User: The target is a DUF3363 domain-containing protein from Erythrobacteraceae.

Target sequence: MISTSRLKKAKLLSLGILVTGLTVSTAQAPLQAKQKDDNHYLQELRTCQAETQADERLACFDKAANALVNAADSGDLTIVDREKVRDTRRKLFGFSIPDFGIFGGHVKDRKEENEFKQLDTTIAKVRYGPRGSLILTTQEGAVWEISDAPTRLRSIRAGQKLEIRKGVLNSYFLRINGQPGVKGQRIG

Starting minibinder: MEFFSREMAERFDRRVTPFFREMKRRVKRLGGEERRRARERVDNMQDEAYDFLQFINPDSERRQ

The two are predicted to dock like this:
Amino acid sequence: MISTSRLKKAKLLSLGILVTGLTVSTAQAPLQAKQKDDNHYLQELRTCQAETQADERLACFDKAANALVNAADSGDLTIVDREKVRDTRRKLFGFSIPDFGIFGGHVKDRKEENEFKQLDTTIAKVRYGPRGSLILTTQEGAVWEISDAPTRLRSIRAGQKLEIRKGVLNSYFLRINGQPGVKGQRIG
Amino acid sequence: MEFFSREMAERFDRRVTPFFREMKRRVKRLGGEERRRARERVDNMQDEAYDFLQFINPDSERRQ
């Protein structure tokens, strides 16, 4: 989805008070997910919908439908439920895996765009790690670490709300119960 | 409904493999129980990514 030579770095979002490295970025243009209709099968069907001559319209739809069915039968195309894609995105959130547009090929509404940038979840388990780190397990089973946890986080507990927002350069910020965010990383 | 072409799935596969190889390399620099737990988590993460890859490209072979 990202055009290689025409786009500058993604627009930088400042998420937390503890991220002192989030200075004003001079990144030129925000990273724009170039709107691309990757599904030419739908475009062929759309073309047929505009045809007004009955015989030509039928032939158009027959050809377009056969192409779609053949692609699906051959495995050149796989059709999946959007909810399955969203579920997988939530399971992989925070691993900073380059997706190259596979999870957000067409971001058509604000809710879907938000789910790409942040995860809203609940703390299932809290543990202390070495050197005063804080280890959180989410309801999805994901494990997050806050390496330099402020003392105010010593009172957090299971059941509290956790918002994890993607920052710049694959950084992540964790807001617990609406408090100011702290930098964290997914470790599992 | 989302459509996934074979090309999109193969592009994802080519980028995911070196990412997990690097993660496993980093795990080897840990010691003791921390290394074991980190390896298990990286393996679980890889399994989730490849399960999705197999779901969108069922003809592909699972990667190690």

Advisor: All structures and changes in binding here are predictions, not measurements.

User: What would you expect from F12K, in the binder's first helix? F12 has no reliable contacts, as the starting design cannot be placed confidently.

Advisor: Expect roughly unchanged binding. The placement stays uncertain, so this trial says little about the position. The starting design remains the reference.

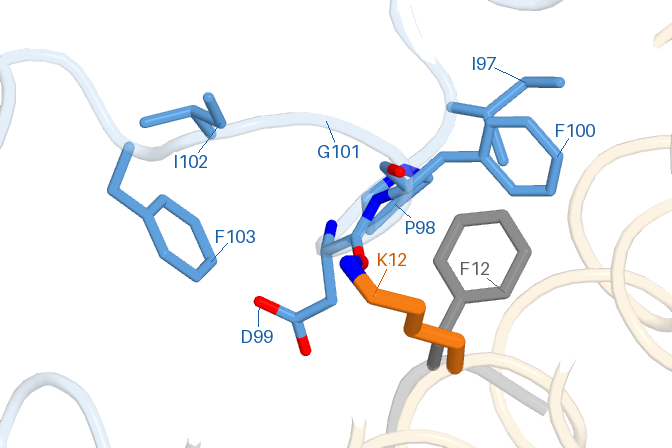
F12K near target I97 through F103, with old side chains gray, new ones orange and target residues blue. These views use one predicted model apiece and draw its polar contacts as dashes; the text counts only contacts that most of the models share.

User: What is the expected affinity change for E48L and I56Y, in the second helix? Neither original has a known partner.

Advisor: A decrease. There is still no trustworthy pose to explain it.

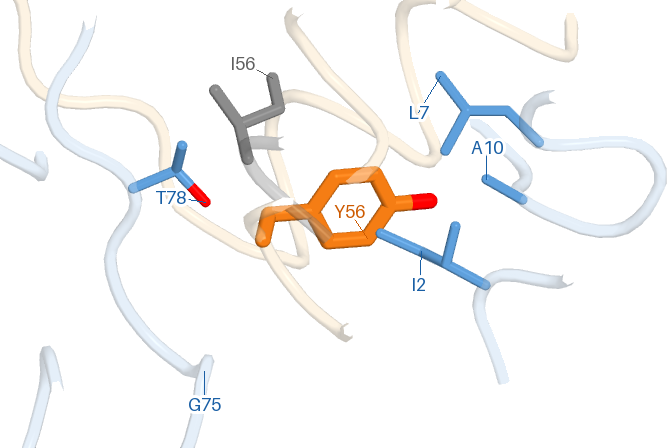
I56Y near target G75 and T78, with the old binder laid onto the new pose.

User: What is the net effect of E2Y, F4Y and S5T, in the binder's strand? These also lack defined contacts.

Advisor: A predicted gain, making this the reference. A pose emerges in which binder Y2 and Y4 form backbone hydrogen bonds with target V80 and T78, pairing the strands. Both rings pack on target V85, while Y2 hydrogen-bonds to target E112 and Y4 to the backbone of target I102. T5 only grazes the target. The tyrosines plausibly anchor the strand, though no swap is tested alone.

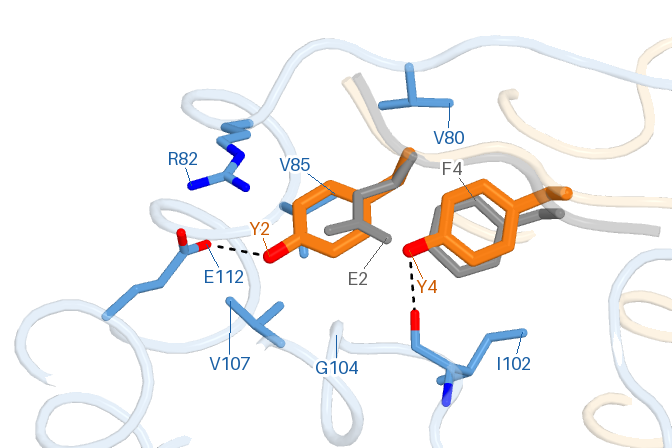
E2Y and F4Y with target V80, V85, I102 and E112.

User: Would F3L, R6K and N44K be preferred? F3 rests on target L77 and I79, R6 bonds to target G75 and salt-bridges D76, and N44, in the second helix, has no steady partner.

Advisor: Yes, this is predicted to bind better and becomes the reference. L3 packs on target L42 and I79. K6 loses the salt bridge but keeps a backbone bond to target D76. K44 reaches the backbone of target G141, despite the like charge of R186 nearby, and binder R11 pairs with target D38. These new links may outweigh the losses.

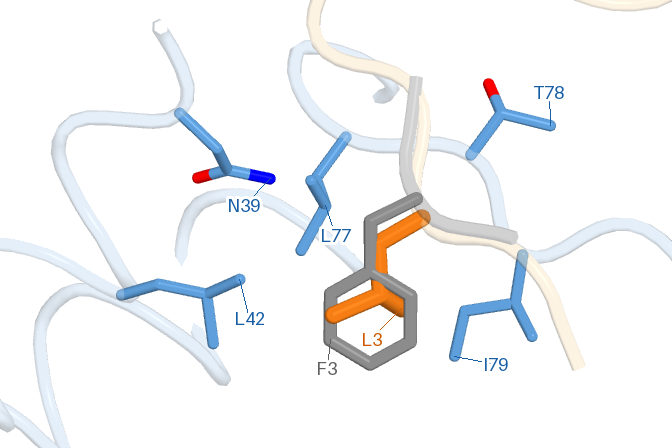
F3L with target N39, L42, L77 and I79.

User: What would you expect from M45N and I56A? M45 packs on target F95 and I97, while I56 touches target I102 and bonds to T78 through its backbone.

Advisor: Expect much weaker binding. The pose shifts, N45 keeps only F95, and A56 has no steady contact. Losing hydrophobic surface at both positions is a likely cause.

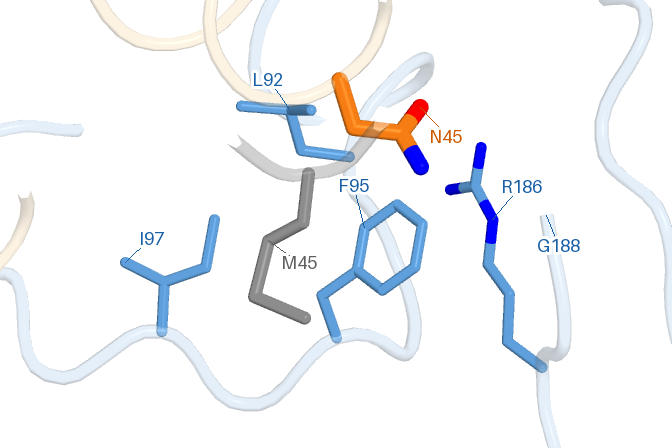
M45N with target L92, F95 and I97.

User: What is the expected change for M1Q, R41Y and M45Y? M1 touches target I79 and D81. In the second helix, R41 touches target F95 and I187, and M45 touches F95 and I97.

Advisor: A large decrease. Q1 loses D81, yet both tyrosines touch more of the target, Y41 adding R186 and G188 and Y45 adding L92. The rings may fit poorly, but the contacts do not settle it.

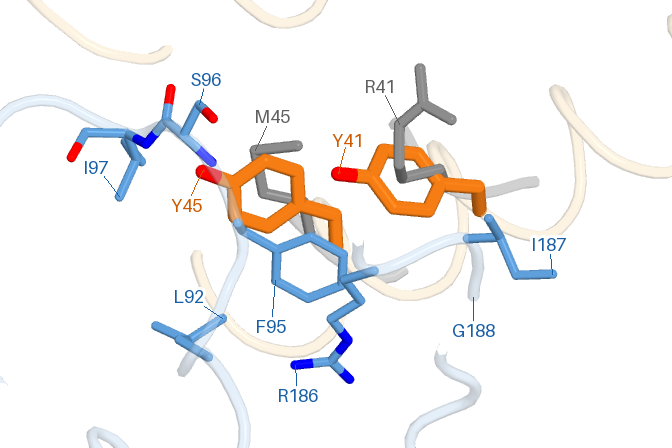
R41Y and M45Y with target L92, F95, I97 and I187.

User: What is the net effect of F19L and F52Y? F19, in the first helix, lies on target I97 and P98. F52, in the second, lies on target V85, T88 and F103.

Advisor: A large predicted loss, with no dependable pose left. Leucine offers less surface, and tyrosine may push a hydroxyl into a mostly nonpolar site. Either could be responsible.

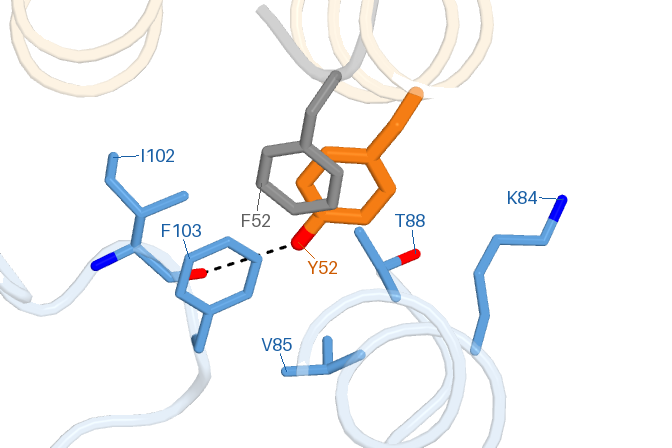
F52Y with target V85, T88 and F103.

User: Would Y4M, V16W and F19I be preferred? Y4 pairs with target T78 and packs on V80, V85 and I102. V16 brushes target I97 and P98, where F19 sits.

Advisor: No, the reference is predicted to bind far better. The variant cannot be placed confidently. Removing two aromatic anchors while adding a bulky tryptophan may spoil the fit.

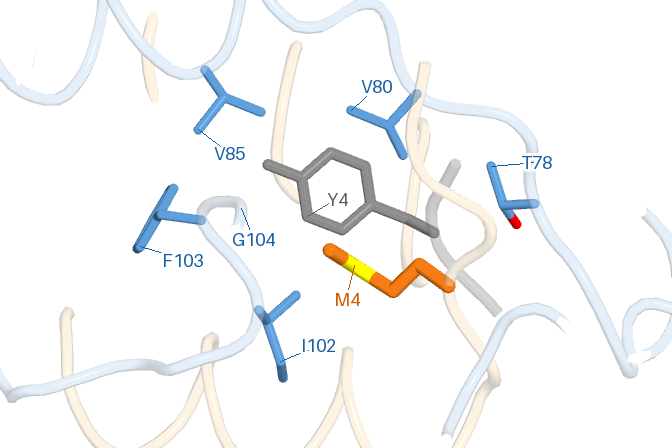
Y4M with target T78, V80, V85 and I102.

User: What would you expect from M45F alone, where methionine touches target F95 and I97?

Advisor: Expect weaker binding, likely. F45 keeps both partners, but binder F12 loses target D99. Since asparagine and tyrosine also appear in poorer variants, this site seems to suit a flexible hydrophobic chain.

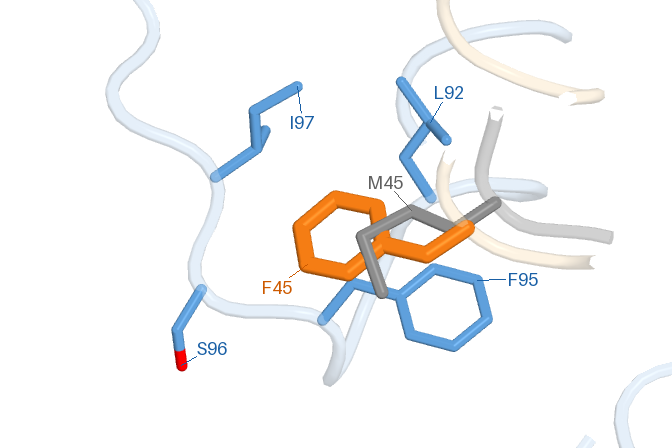
M45F with target F95 and I97.

User: What is the expected change for F12M, R15H and F20L, in the first helix? F12 touches target D99 and I102, R15 lies on target F100, and F20 grazes target I97.

Advisor: A decrease. M12 contacts target I102 and F103, H15 keeps F100, and L20 has no steady partner. The smaller side chains may cover this target loop less well.

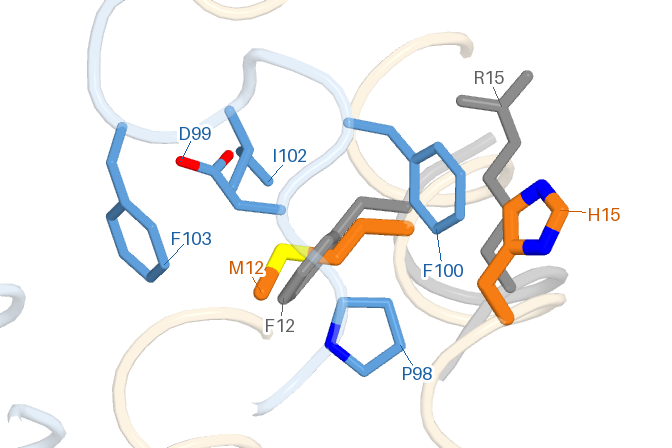
F12M and R15H with target D99, F100, I102 and F103.

User: What is the net effect of R41K? The arginine packs on target F95 and I187.

Advisor: No net effect is predicted, so the reference stays. The pose shifts, and K41 keeps F95 while trading I187 for a hydrogen bond to the backbone of target R186. The changes may cancel.

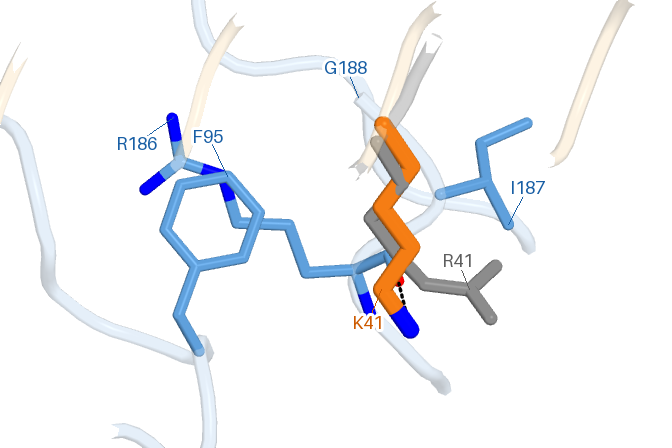
R41K with target F95, R186 and I187.

User: Would S60I be preferred? S60 sits in a binder loop with no steady target contact.

Advisor: Yes, it is predicted to bind better and becomes the reference. I60 makes no steady contact either. Binder F12 gains target F100 and binder F20 settles on target I97, while binder I56 leaves target I102. The benefit seems indirect, and its cause is unclear.

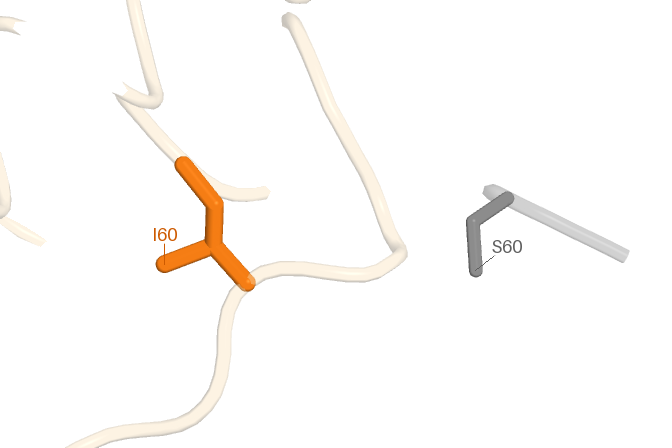
S60I, with the old binder laid onto the new pose and no target residue close enough to draw.

User: What would you expect from Y2F, M8Q and F12Y? Y2 hydrogen-bonds to target E112 and packs on R82, V85 and G104. M8, in the first helix, touches target D38, and F12 touches target D99, F100, I102 and F103.

Advisor: Expect weaker binding, likely. F2 stays paired with the target strand but loses E112 and G104, and Q8 makes only glancing contact. Y12 adds a bond to the backbone of target P98, while binder K44 loses target G141. The missing hydroxyl at position 2 may contribute.

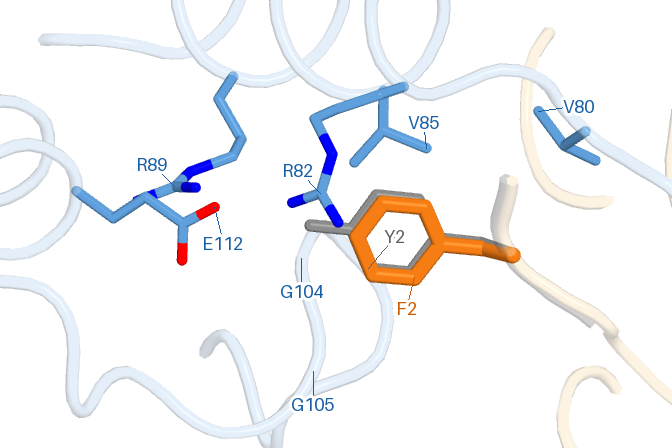
Y2F with target V80, R82, V85, G104 and E112.

User: What is the expected change for E7V, F12T and F52M? E7, in the first helix, has no steady partner. F12 covers the target loop from D99 to F103, and F52 touches target V85, T88 and F103.

Advisor: A large decrease. The pose shifts and V7 stays unengaged. T12 bonds to the backbone of target I102 but loses D99 and F100, and M52 leaves T88 for other neighbors. The two rings probably seat the helices better.

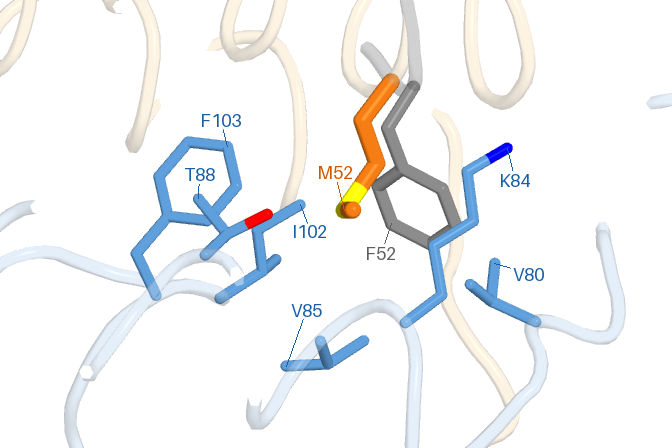
F52M with target V80, V85, T88 and F103, with the old binder laid onto the new pose.

User: What is the net effect of Y2F, Y4E and A49V? Y2 bonds to target E112, and Y4 packs on target V80, V85 and I102. A49, in the second helix, skims target L92, I97 and F103.

Advisor: A large predicted loss. Strand pairing survives and V49 packs on L92, but F2 loses E112, E4 loses V85 and I102, and binder F12 loses most of its partners. Glutamate likely suits this hydrophobic patch poorly.

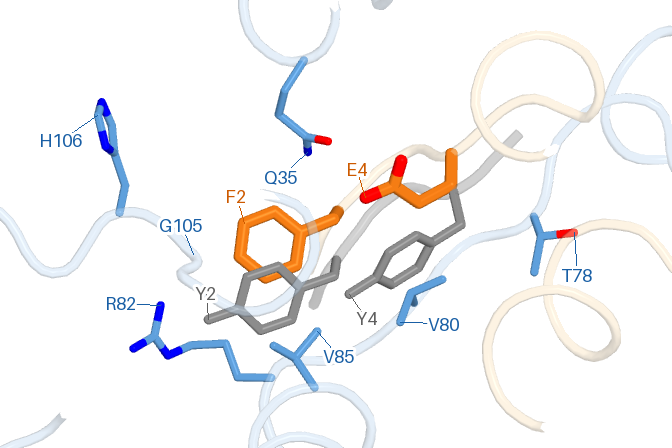
Y2F and Y4E with target T78, V80, R82 and V85.

User: Would Y4L, M8Y and R37M be preferred? Y4 packs on target V80 and V85 and bonds to the I102 backbone. M8 touches target D38, and R37, in the second helix, grazes target I187.

Advisor: No, the reference is predicted to bind far better. L4 loses V85 and the bond to I102, Y8 moves onto I102, and M37 has no steady contact. Binder Y2 also loses target E112. Hydrophobicity alone may be insufficient at position 4.

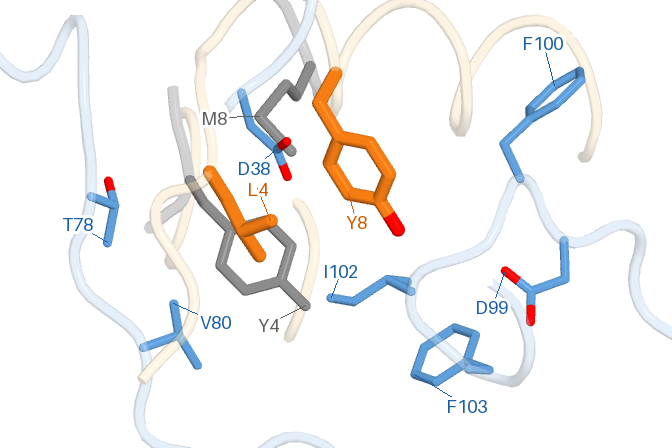
Y4L and M8Y with target D38, V80 and I102.

User: What would you expect from R41M and E48I, in the second helix? R41 packs on target F95 and I187, and E48 on target K91 and L92.

Advisor: Expect stronger binding, probably, so both swaps join the reference. Each keeps its partners, and binder F19 gains target S96. Neither old charge formed a salt bridge, so nonpolar chains may serve this packing better. The credit cannot be divided, and the earlier E48L variant, which fared worse, also carried I56Y and lacked a reliable pose.

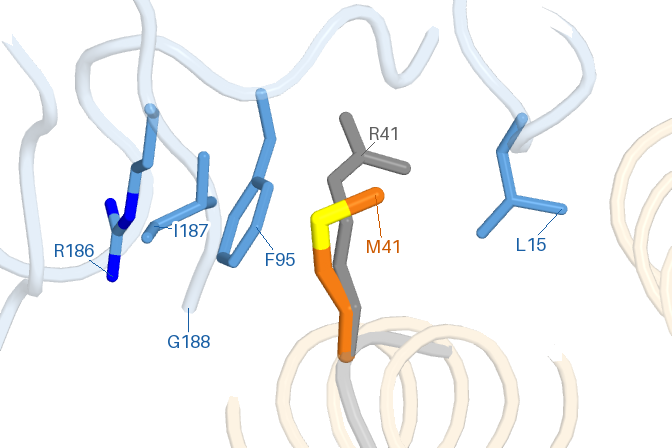
R41M with target F95, R186 and I187, with the old binder laid onto the new pose.

User: Which design is best overall?

Advisor: That last reference, with E2Y, F3L, F4Y, S5T, R6K, R41M, N44K, E48I and S60I. It is predicted to bind far better than the start, with a confidently modelled interface.

Final sequence: MYLYTKEMAERFDRRVTPFFREMKRRVKRLGGEERRRAREMVDKMQDIAYDFLQFINPDIERRQ

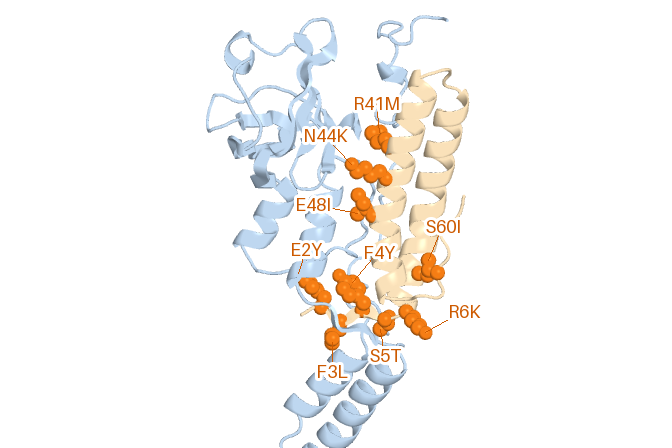
The final complex, with the target pale blue, the binder pale orange and side chains that differ from the start as orange spheres.

User: What does this target want from a binder?

Advisor: The predictions favor a strand paired with target T78 and V80, with tyrosines at binder positions 2 and 4 that both pack and hydrogen-bond. They also favor hydrophobic cover for the target's F95 to F103 loop and neighboring helix: phenylalanines at binder positions 12, 19 and 52, flexible methionines at 41 and 45, and isoleucine at 48. Binder R11 and K44 add polar links, and I60 appears to help indirectly.

They disfavor a ring at binder position 45, and variants that replace the anchoring aromatics or put a polar residue at 45. Most of that evidence comes from combined swaps, so individual preferences remain inferences.